# Reading a nanobody interface on a type III secretion chaperone

## The starting design

The starting design is a 122-residue nanobody set against the strands and loops of a type III secretion system chaperone from Hydrogenophaga. Every structure and outcome here comes from computation, and no affinity has been measured.

Target sequence: MPCLITEEDAAQLLEQAQLSLGEVVHFLHPQPGHWCALFPDGESFQLEWSRQWTRLVLIADLGSPAQGREREALNLALSYNALWRQIGNLRMARDGGAGALTLIGELGPSHAEPKAFEAALVHFDGMRRWWRVALARVGDEPLEHTVSASLWAARV

Starting nanobody: QVQLQESGGGLVQAGGSLRLSCAVSGSISSIGRMGWYRQAPGKQREFVASIVIDGVTWYRDSVKGRFTISRDNAKNTVYLQMNSLKPEDTAVYYCNAKRIDPLPARIIDDYWGQGTQVTVSS

Here is the predicted structure of the unmutated complex.
Amino acid sequence: MPCLITEEDAAQLLEQAQLSLGEVVHFLHPQPGHWCALFPDGESFQLEWSRQWTRLVLIADLGSPAQGREREALNLALSYNALWRQIGNLRMARDGGAGALTLIGELGPSHAEPKAFEAALVHFDGMRRWWRVALARVGDEPLEHTVSASLWAARV
Amino acid sequence: QVQLQESGGGLVQAGGSLRLSCAVSGSISSIGRMGWYRQAPGKQREFVASIVIDGVTWYRDSVKGRFTISRDNAKNTVYLQMNSLKPEDTAVYYCNAKRIDPLPARIIDDYWGQGTQVTVSS
Repeated sequence: MPCLITEEDAAQLLEQAQLSLGEVVHFLHPQPGHWCALFPDGESFQLEWSRQWTRLVLIADLGSPAQGREREALNLALSYNALWRQIGNLRMARDGGAGALTLIGELGPSHAEPKAFEAALVHFDGMRRWWRVALARVGDEPLEHTVSASLWAARV
Repeated sequence: QVQLQESGGGLVQAGGSLRLSCAVSGSISSIGRMGWYRQAPGKQREFVASIVIDGVTWYRDSVKGRFTISRDNAKNTVYLQMNSLKPEDTAVYYCNAKRIDPLPARIIDDYWGQGTQVTVSS
């Protein structure tokens, strides 16, 4: 039975995902419980096993908001998080008051089936790439003029 | 600090070969990935090839089978063997190195060389 309750379970699932996704991503494992997903284009995200919460935590650094666009970027991120019914296990966060914006995902026992695990990784990377583009364009079109349900429905 | 120095560029006829080298100096521990990018005039810099510390390689589709990336760990040097060169391969080629922090496992620094010109004539 596939499980995702230990670090070793996460490592095995990542190894299986590596075989399936090997042309598009490589999971480097430099420390126990820590991996880096590396992409050919130089992009990456990190993975960390949380013993406390029995989760594989995915973390992508999205960079700082463009100068003069911080408020719009934070409003977009908070508006995204308000759609929790649709986005599920993903959330936007900020590393400290002046830190980078990050996308965080959590994979737990419900993602233990290998195809579901792989799909969750692919979805996380897709949302990471979407957010990189969205943050680069934030403020080009005022958020208050965009119907939020319409915009977010296209993403989730 | 990691410092990168490219060499081996030049002018070559279509169908010819060149071998680029990138010598790495400075604090080379934790270099987890090295690669080559290129930039033609008026175009964005594009990925060519990379090699991860554990030996995994990637290639841009248009160079797959013609270019080979390799490392010599004793010399702290990465190479790009470019065969069957075409005029569209003409660009400035840049070496790139990425440090990976093992805890948490993430890329923390991105280093670039100054570039070496490759020109492929018809």

Numbering runs sequentially along each chain and follows no antibody scheme.

In the binder's CDR1, R33 hydrogen bonds to the backbone of target F39 and P40, and framework residue F47 also rests on P40. CDR2 covers target H26, L28 and L38, while CDR3 stretches from target P30 and Q31 across C36 to S44 and Q46. Each variant is built on the best design so far, the baseline, and compared with it.

## CDR1, CDR2 and their CDR3 partners

With R33→S and P104→E, the binder is predicted to bind much less tightly. Serine is probably too short to reach the target backbone at F39 and P40 as arginine does. In CDR3, glutamate replaces a rigid proline lying against target Q46. The variant has no reliable pose, so these explanations are inferences, and either mutation could be responsible.

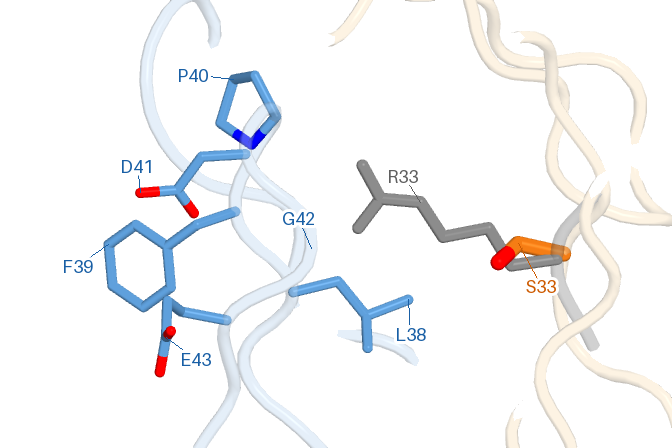
R33→S overlaid on the baseline pose near target F39, P40 and D41, with the old side chain gray, the new one orange and the target blue. Each close-up shows one of several predicted models, with close polar atoms joined by dashes; the text follows the consensus of the predictions, so the two can differ.

For V52→L with K98→R, predicted affinity falls far below the baseline. Binder V52 nestles among target H26, L28 and L38, whereas K98 in CDR3 only grazes target G42. Both mutations are conservative, but a longer side chain may not fit a snug site. No dependable pose emerges to confirm that.

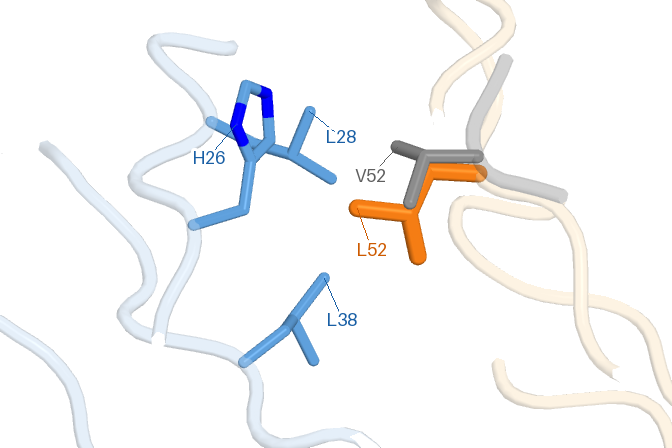
V52→L beside target H26, L28 and L38.

Combining D54→S and V56→A greatly weakens predicted binding. Both CDR2 residues lean on target H26, and D54 also hydrogen bonds to it. Shortening them together plausibly leaves the histidine poorly held, although the variant cannot be placed with confidence.

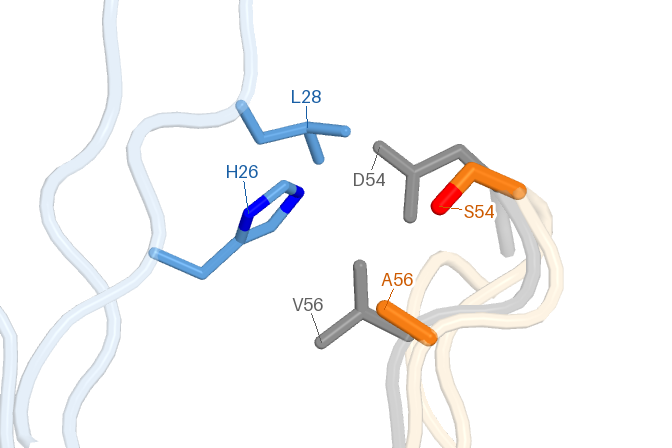
D54→S and V56→A overlaid on the baseline pose, with target H26 and L28.

Introduce V56→L and R106→K, and the model gives a decline in binding. Leucine adds bulk where valine meets target H26. In CDR3, lysine keeps the charge of the arginine lying against target Q46 but lacks its broad, flat end. The pose is again uncertain, and the starting design remains the baseline.

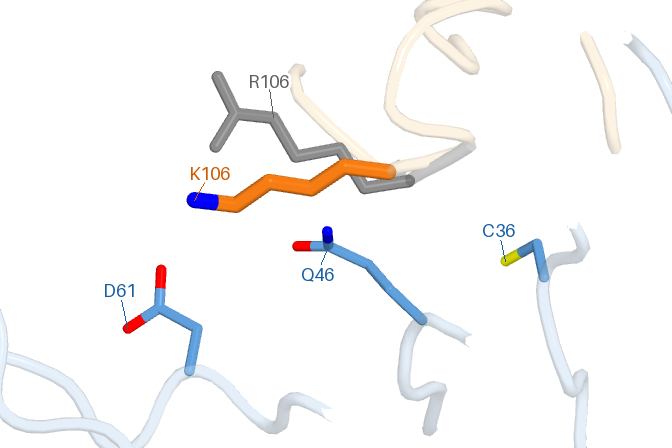
R106→K near target C36, Q46 and D61.

Against the baseline, R33→Y with R106→K computes as strongly positive for binding. Tyrosine keeps the hydrogen bond to the target's P40 backbone, gives up the one to F39, and lies along P40, D41 and G42. A flat ring suits a loop where proline and glycine leave the backbone accessible. Binder S50 gains its own hydrogen bond to P40, and binder W58 gains one to the backbone of target G22.

K106 merely brushes target S44 and D61, and binder A105 leaves target P30, H34 and W35. Since R106→K also appears in the preceding, weaker variant, tyrosine is the likelier source of the gain, though it is never tested alone. Both mutations enter the baseline.

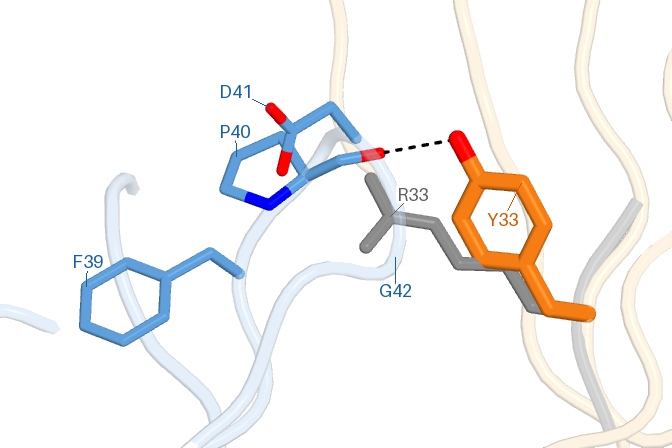
R33→Y beside target F39, P40, D41 and G42, with the old binder overlaid on the new pose.

## The 39–42 loop and the surrounding strands

With D54→R and L103→I, the binder appears in the model to bind far less tightly. The pose shifts: R54 abandons target H26 for a salt bridge with target E43, which also brings it near the like charge of target R132. In CDR3, I103 keeps no steady contact, whereas leucine touches target P30, Q31 and H34. Binder Y33 and S50 also lose contacts with P40. A new salt bridge seems poor compensation for a displaced interface.

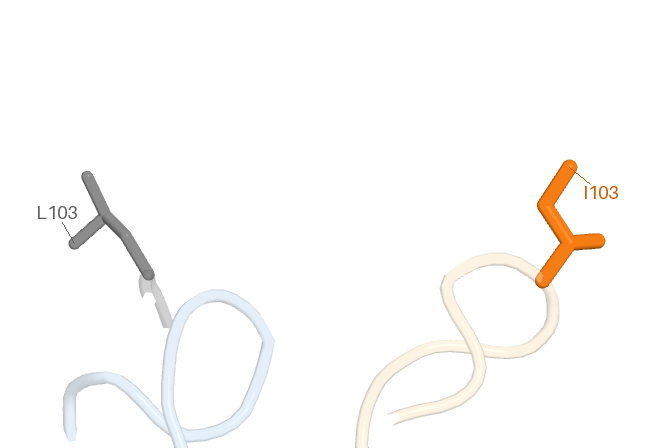
L103→I with the old binder overlaid on the new pose, where no target residue is close enough to draw.

Predicted affinity drops sharply with Y33→H and K106→Y. Histidine offers a smaller, more polar ring to target P40, D41 and G42, and tyrosine at binder position 106 removes a positive charge near target D61. Either could matter, and no trustworthy pose is available to separate them.

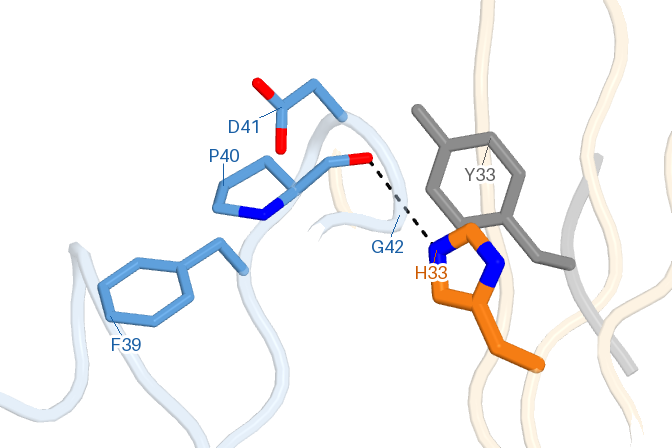
Y33→H beside target F39, P40, D41 and G42.

The pair S50→L and A105→V weakens modelled binding by a wide margin. Leucine cannot make the side-chain hydrogen bond that serine can offer the target's P40 backbone. In this baseline, binder A105 sits against target S44, F45 and Q46 and forms a backbone hydrogen bond to Q46, so a branched valine may crowd it. The variant's own pose is unresolved.

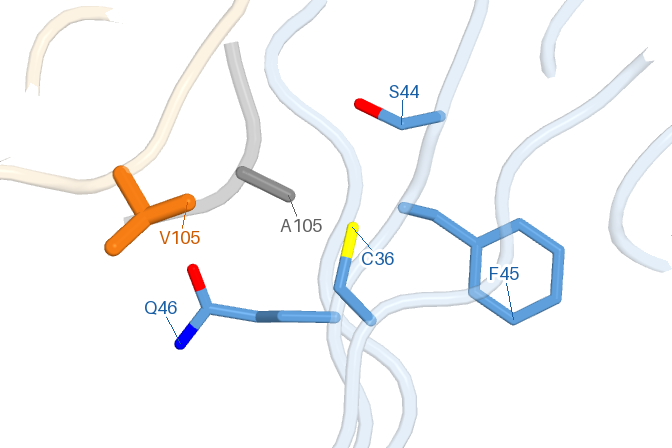
A105→V overlaid on the baseline pose, with target C36, S44, F45 and Q46.

Introduce Y33→V and I100→Y, and the prediction is a steep decline. V33 touches only target L38, giving up the P40–G42 stretch, and binder S50 loses its bond to P40. In CDR3, Y100 turns toward target L28 and P30, away from isoleucine's partners L38 and G42. The new contacts do not appear to make up for loosening the hold on the loop.

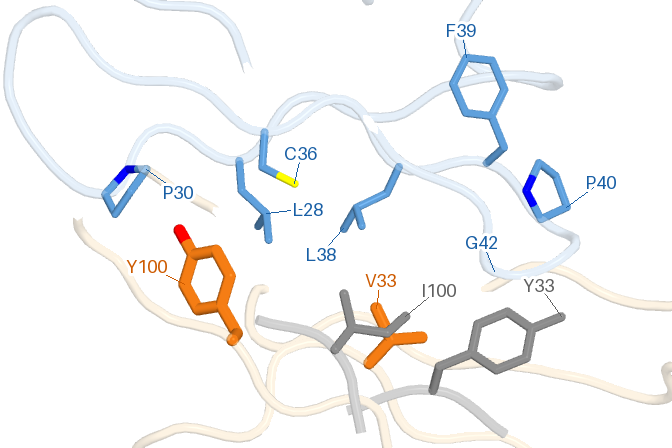
Y33→V and I100→Y among target L28, P30, L38, P40 and G42.

Y33→H with L103→Y computes as strongly negative against the baseline. Here histidine keeps the hydrogen bond to target P40 and the contact with G42, but no longer lies against P40 or D41. Y103 retains only target H34, and a salt bridge from binder K64 to target E23 disappears. This suggests that the hydrogen bond at position 33 is only part of what tyrosine supplies, although the other losses cloud the comparison.

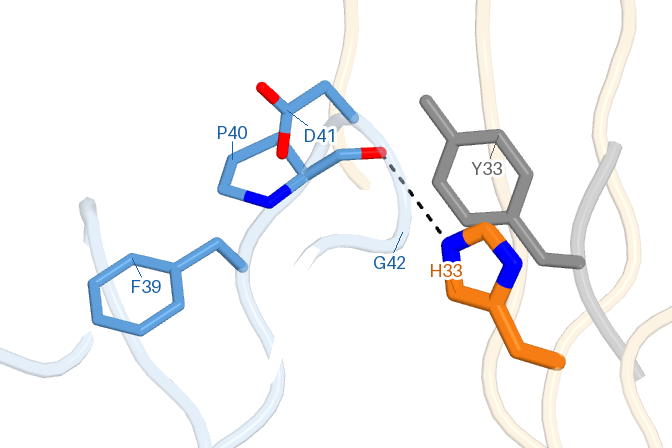
Y33→H next to target F39, P40, D41 and G42.

## The CDR3 tip and the edges of the site

With S50→Y and L103→D, the binder is expected to bind much less tightly. Tyrosine puts a large ring where a small serine meets target P40. Aspartate brings a charge against target P30, Q31 and H34, where shedding its water could be costly. Neither idea can be checked, as the model settles on no clear pose.

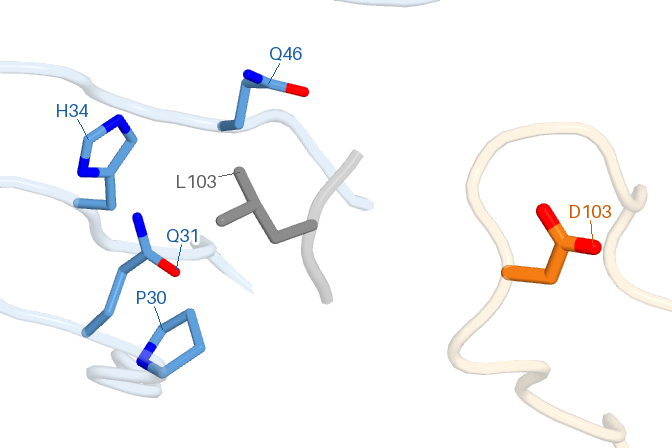
L103→D overlaid on the baseline pose, with target P30, Q31, H34 and Q46.

For P102→H with L103→Q, predicted affinity stays about level with the baseline. H102 keeps target P30 and trades C36 for Q31, while Q103 touches only H34. Binder Y33 gains a hydrogen bond to the target's G42 backbone but loses contact with D41. Histidine may cover some of the surface that leucine vacates, so the tip can accept at least this polar pair. Neither mutation is carried forward.

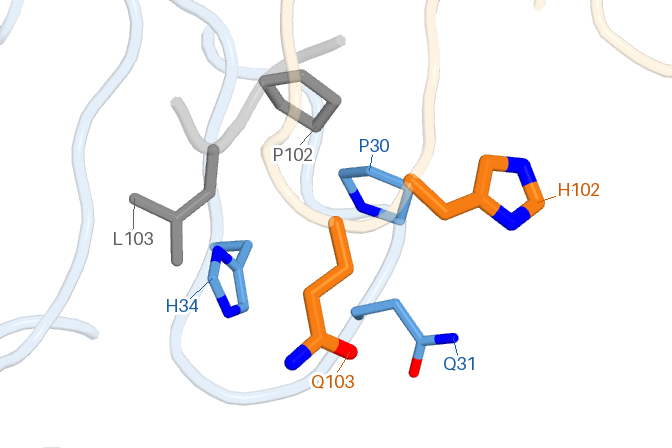
P102→H and L103→Q near target P30, Q31 and H34, with the old binder overlaid on the new pose.

Together, G32→A and D110→S strengthen predicted binding. In CDR1, alanine just reaches target L28 and L38, where glycine has no steady contact. Binder position 110 has no steady contact before or after. Neighbouring the alanine, Y33 gains target L38 and a hydrogen bond to G42, while binder W58 and I100 lose L38. Alanine may steady CDR1 by restricting its backbone, but the contacts do not clearly explain the gain or assign it to one mutation. Both join the baseline.

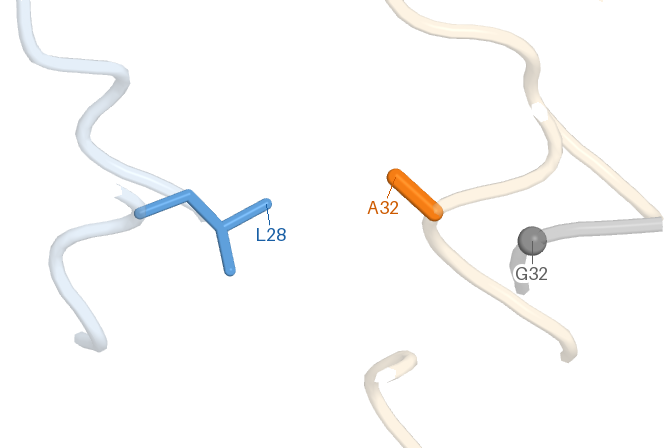
G32→A beside target L28.

Introduce D54→N and I107→T, and computed binding falls substantially. Asparagine keeps aspartate's shape but removes the charge beside target H26. In CDR3, threonine offers less nonpolar surface to target C36 and L38 than isoleucine does. Both are plausible costs, though the pose is too uncertain to show either.

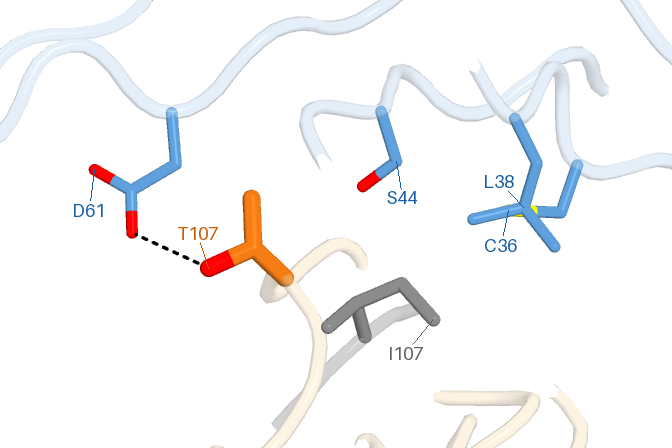
I107→T near target C36, L38, S44 and D61.

Compared with the baseline, S50→R with P104→L computes as negative for binding. R50 still hydrogen bonds to the target's P40 backbone, and L104 keeps the backbone bond to target Q46. Binder Y33, however, loses its bond to P40 and its contacts with P40 and D41. The long arginine may be pushing the tyrosine off the loop, so the baseline stands.

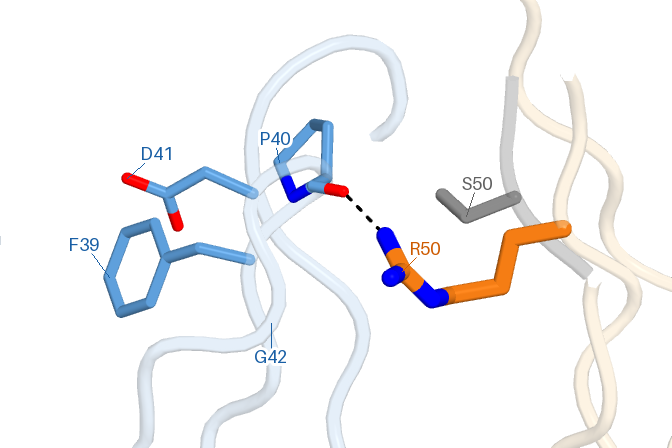
S50→R beside target F39, P40, D41 and G42.

## What the target asks of a binder

The best design carries G32→A, R33→Y, R106→K and D110→S. It is predicted to bind far better than the start, with a confidently modelled interface.

Final nanobody: QVQLQESGGGLVQAGGSLRLSCAVSGSISSIAYMGWYRQAPGKQREFVASIVIDGVTWYRDSVKGRFTISRDNAKNTVYLQMNSLKPEDTAVYYCNAKRIDPLPAKIIDSYWGQGTQVTVSS

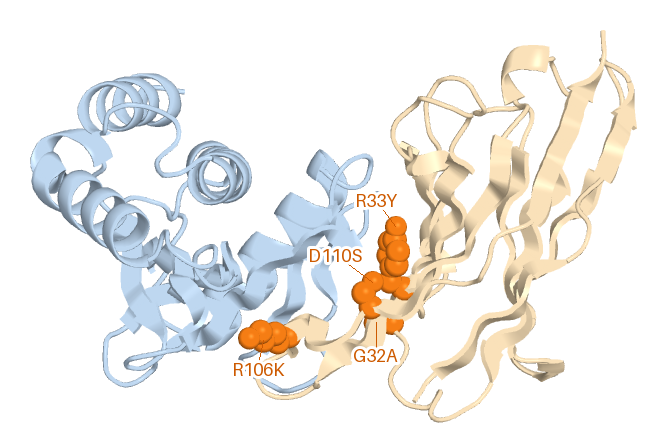
The final complex, with the target pale blue, the binder pale orange and the side chains that differ from the start as orange spheres.

Because the mutations come in pairs, preferences at single positions remain inferences. The predictions favor a binder that holds the target's 39–42 loop through both backbone hydrogen bonds and close packing. In the binder, that means tyrosine at 33 and a small serine at 50, supported by F47 on target P40 and Y37 bonded to the backbone of target D41. Alanine at 32 and serine at 110 are favored as a pair.

Around target H26, the predictions favor aspartate at binder position 54 and compact valines at 52 and 56, with W58 spanning target G22 to P40. In CDR3, isoleucines at 100 and 107 cover target C36, with I107 also reaching L38. P104 and A105 are best retained, and K106 forms a salt bridge with target D61 in the final model. The tip at 102 and 103 tolerates histidine with glutamine, but variants with isoleucine, tyrosine or aspartate at 103 all fare much worse.

The predictions argue against smaller side chains at binder position 33, bulk at 50, resizing the CDR2 valines, replacing D54, and gaining peripheral contacts at the expense of the hold on target P40.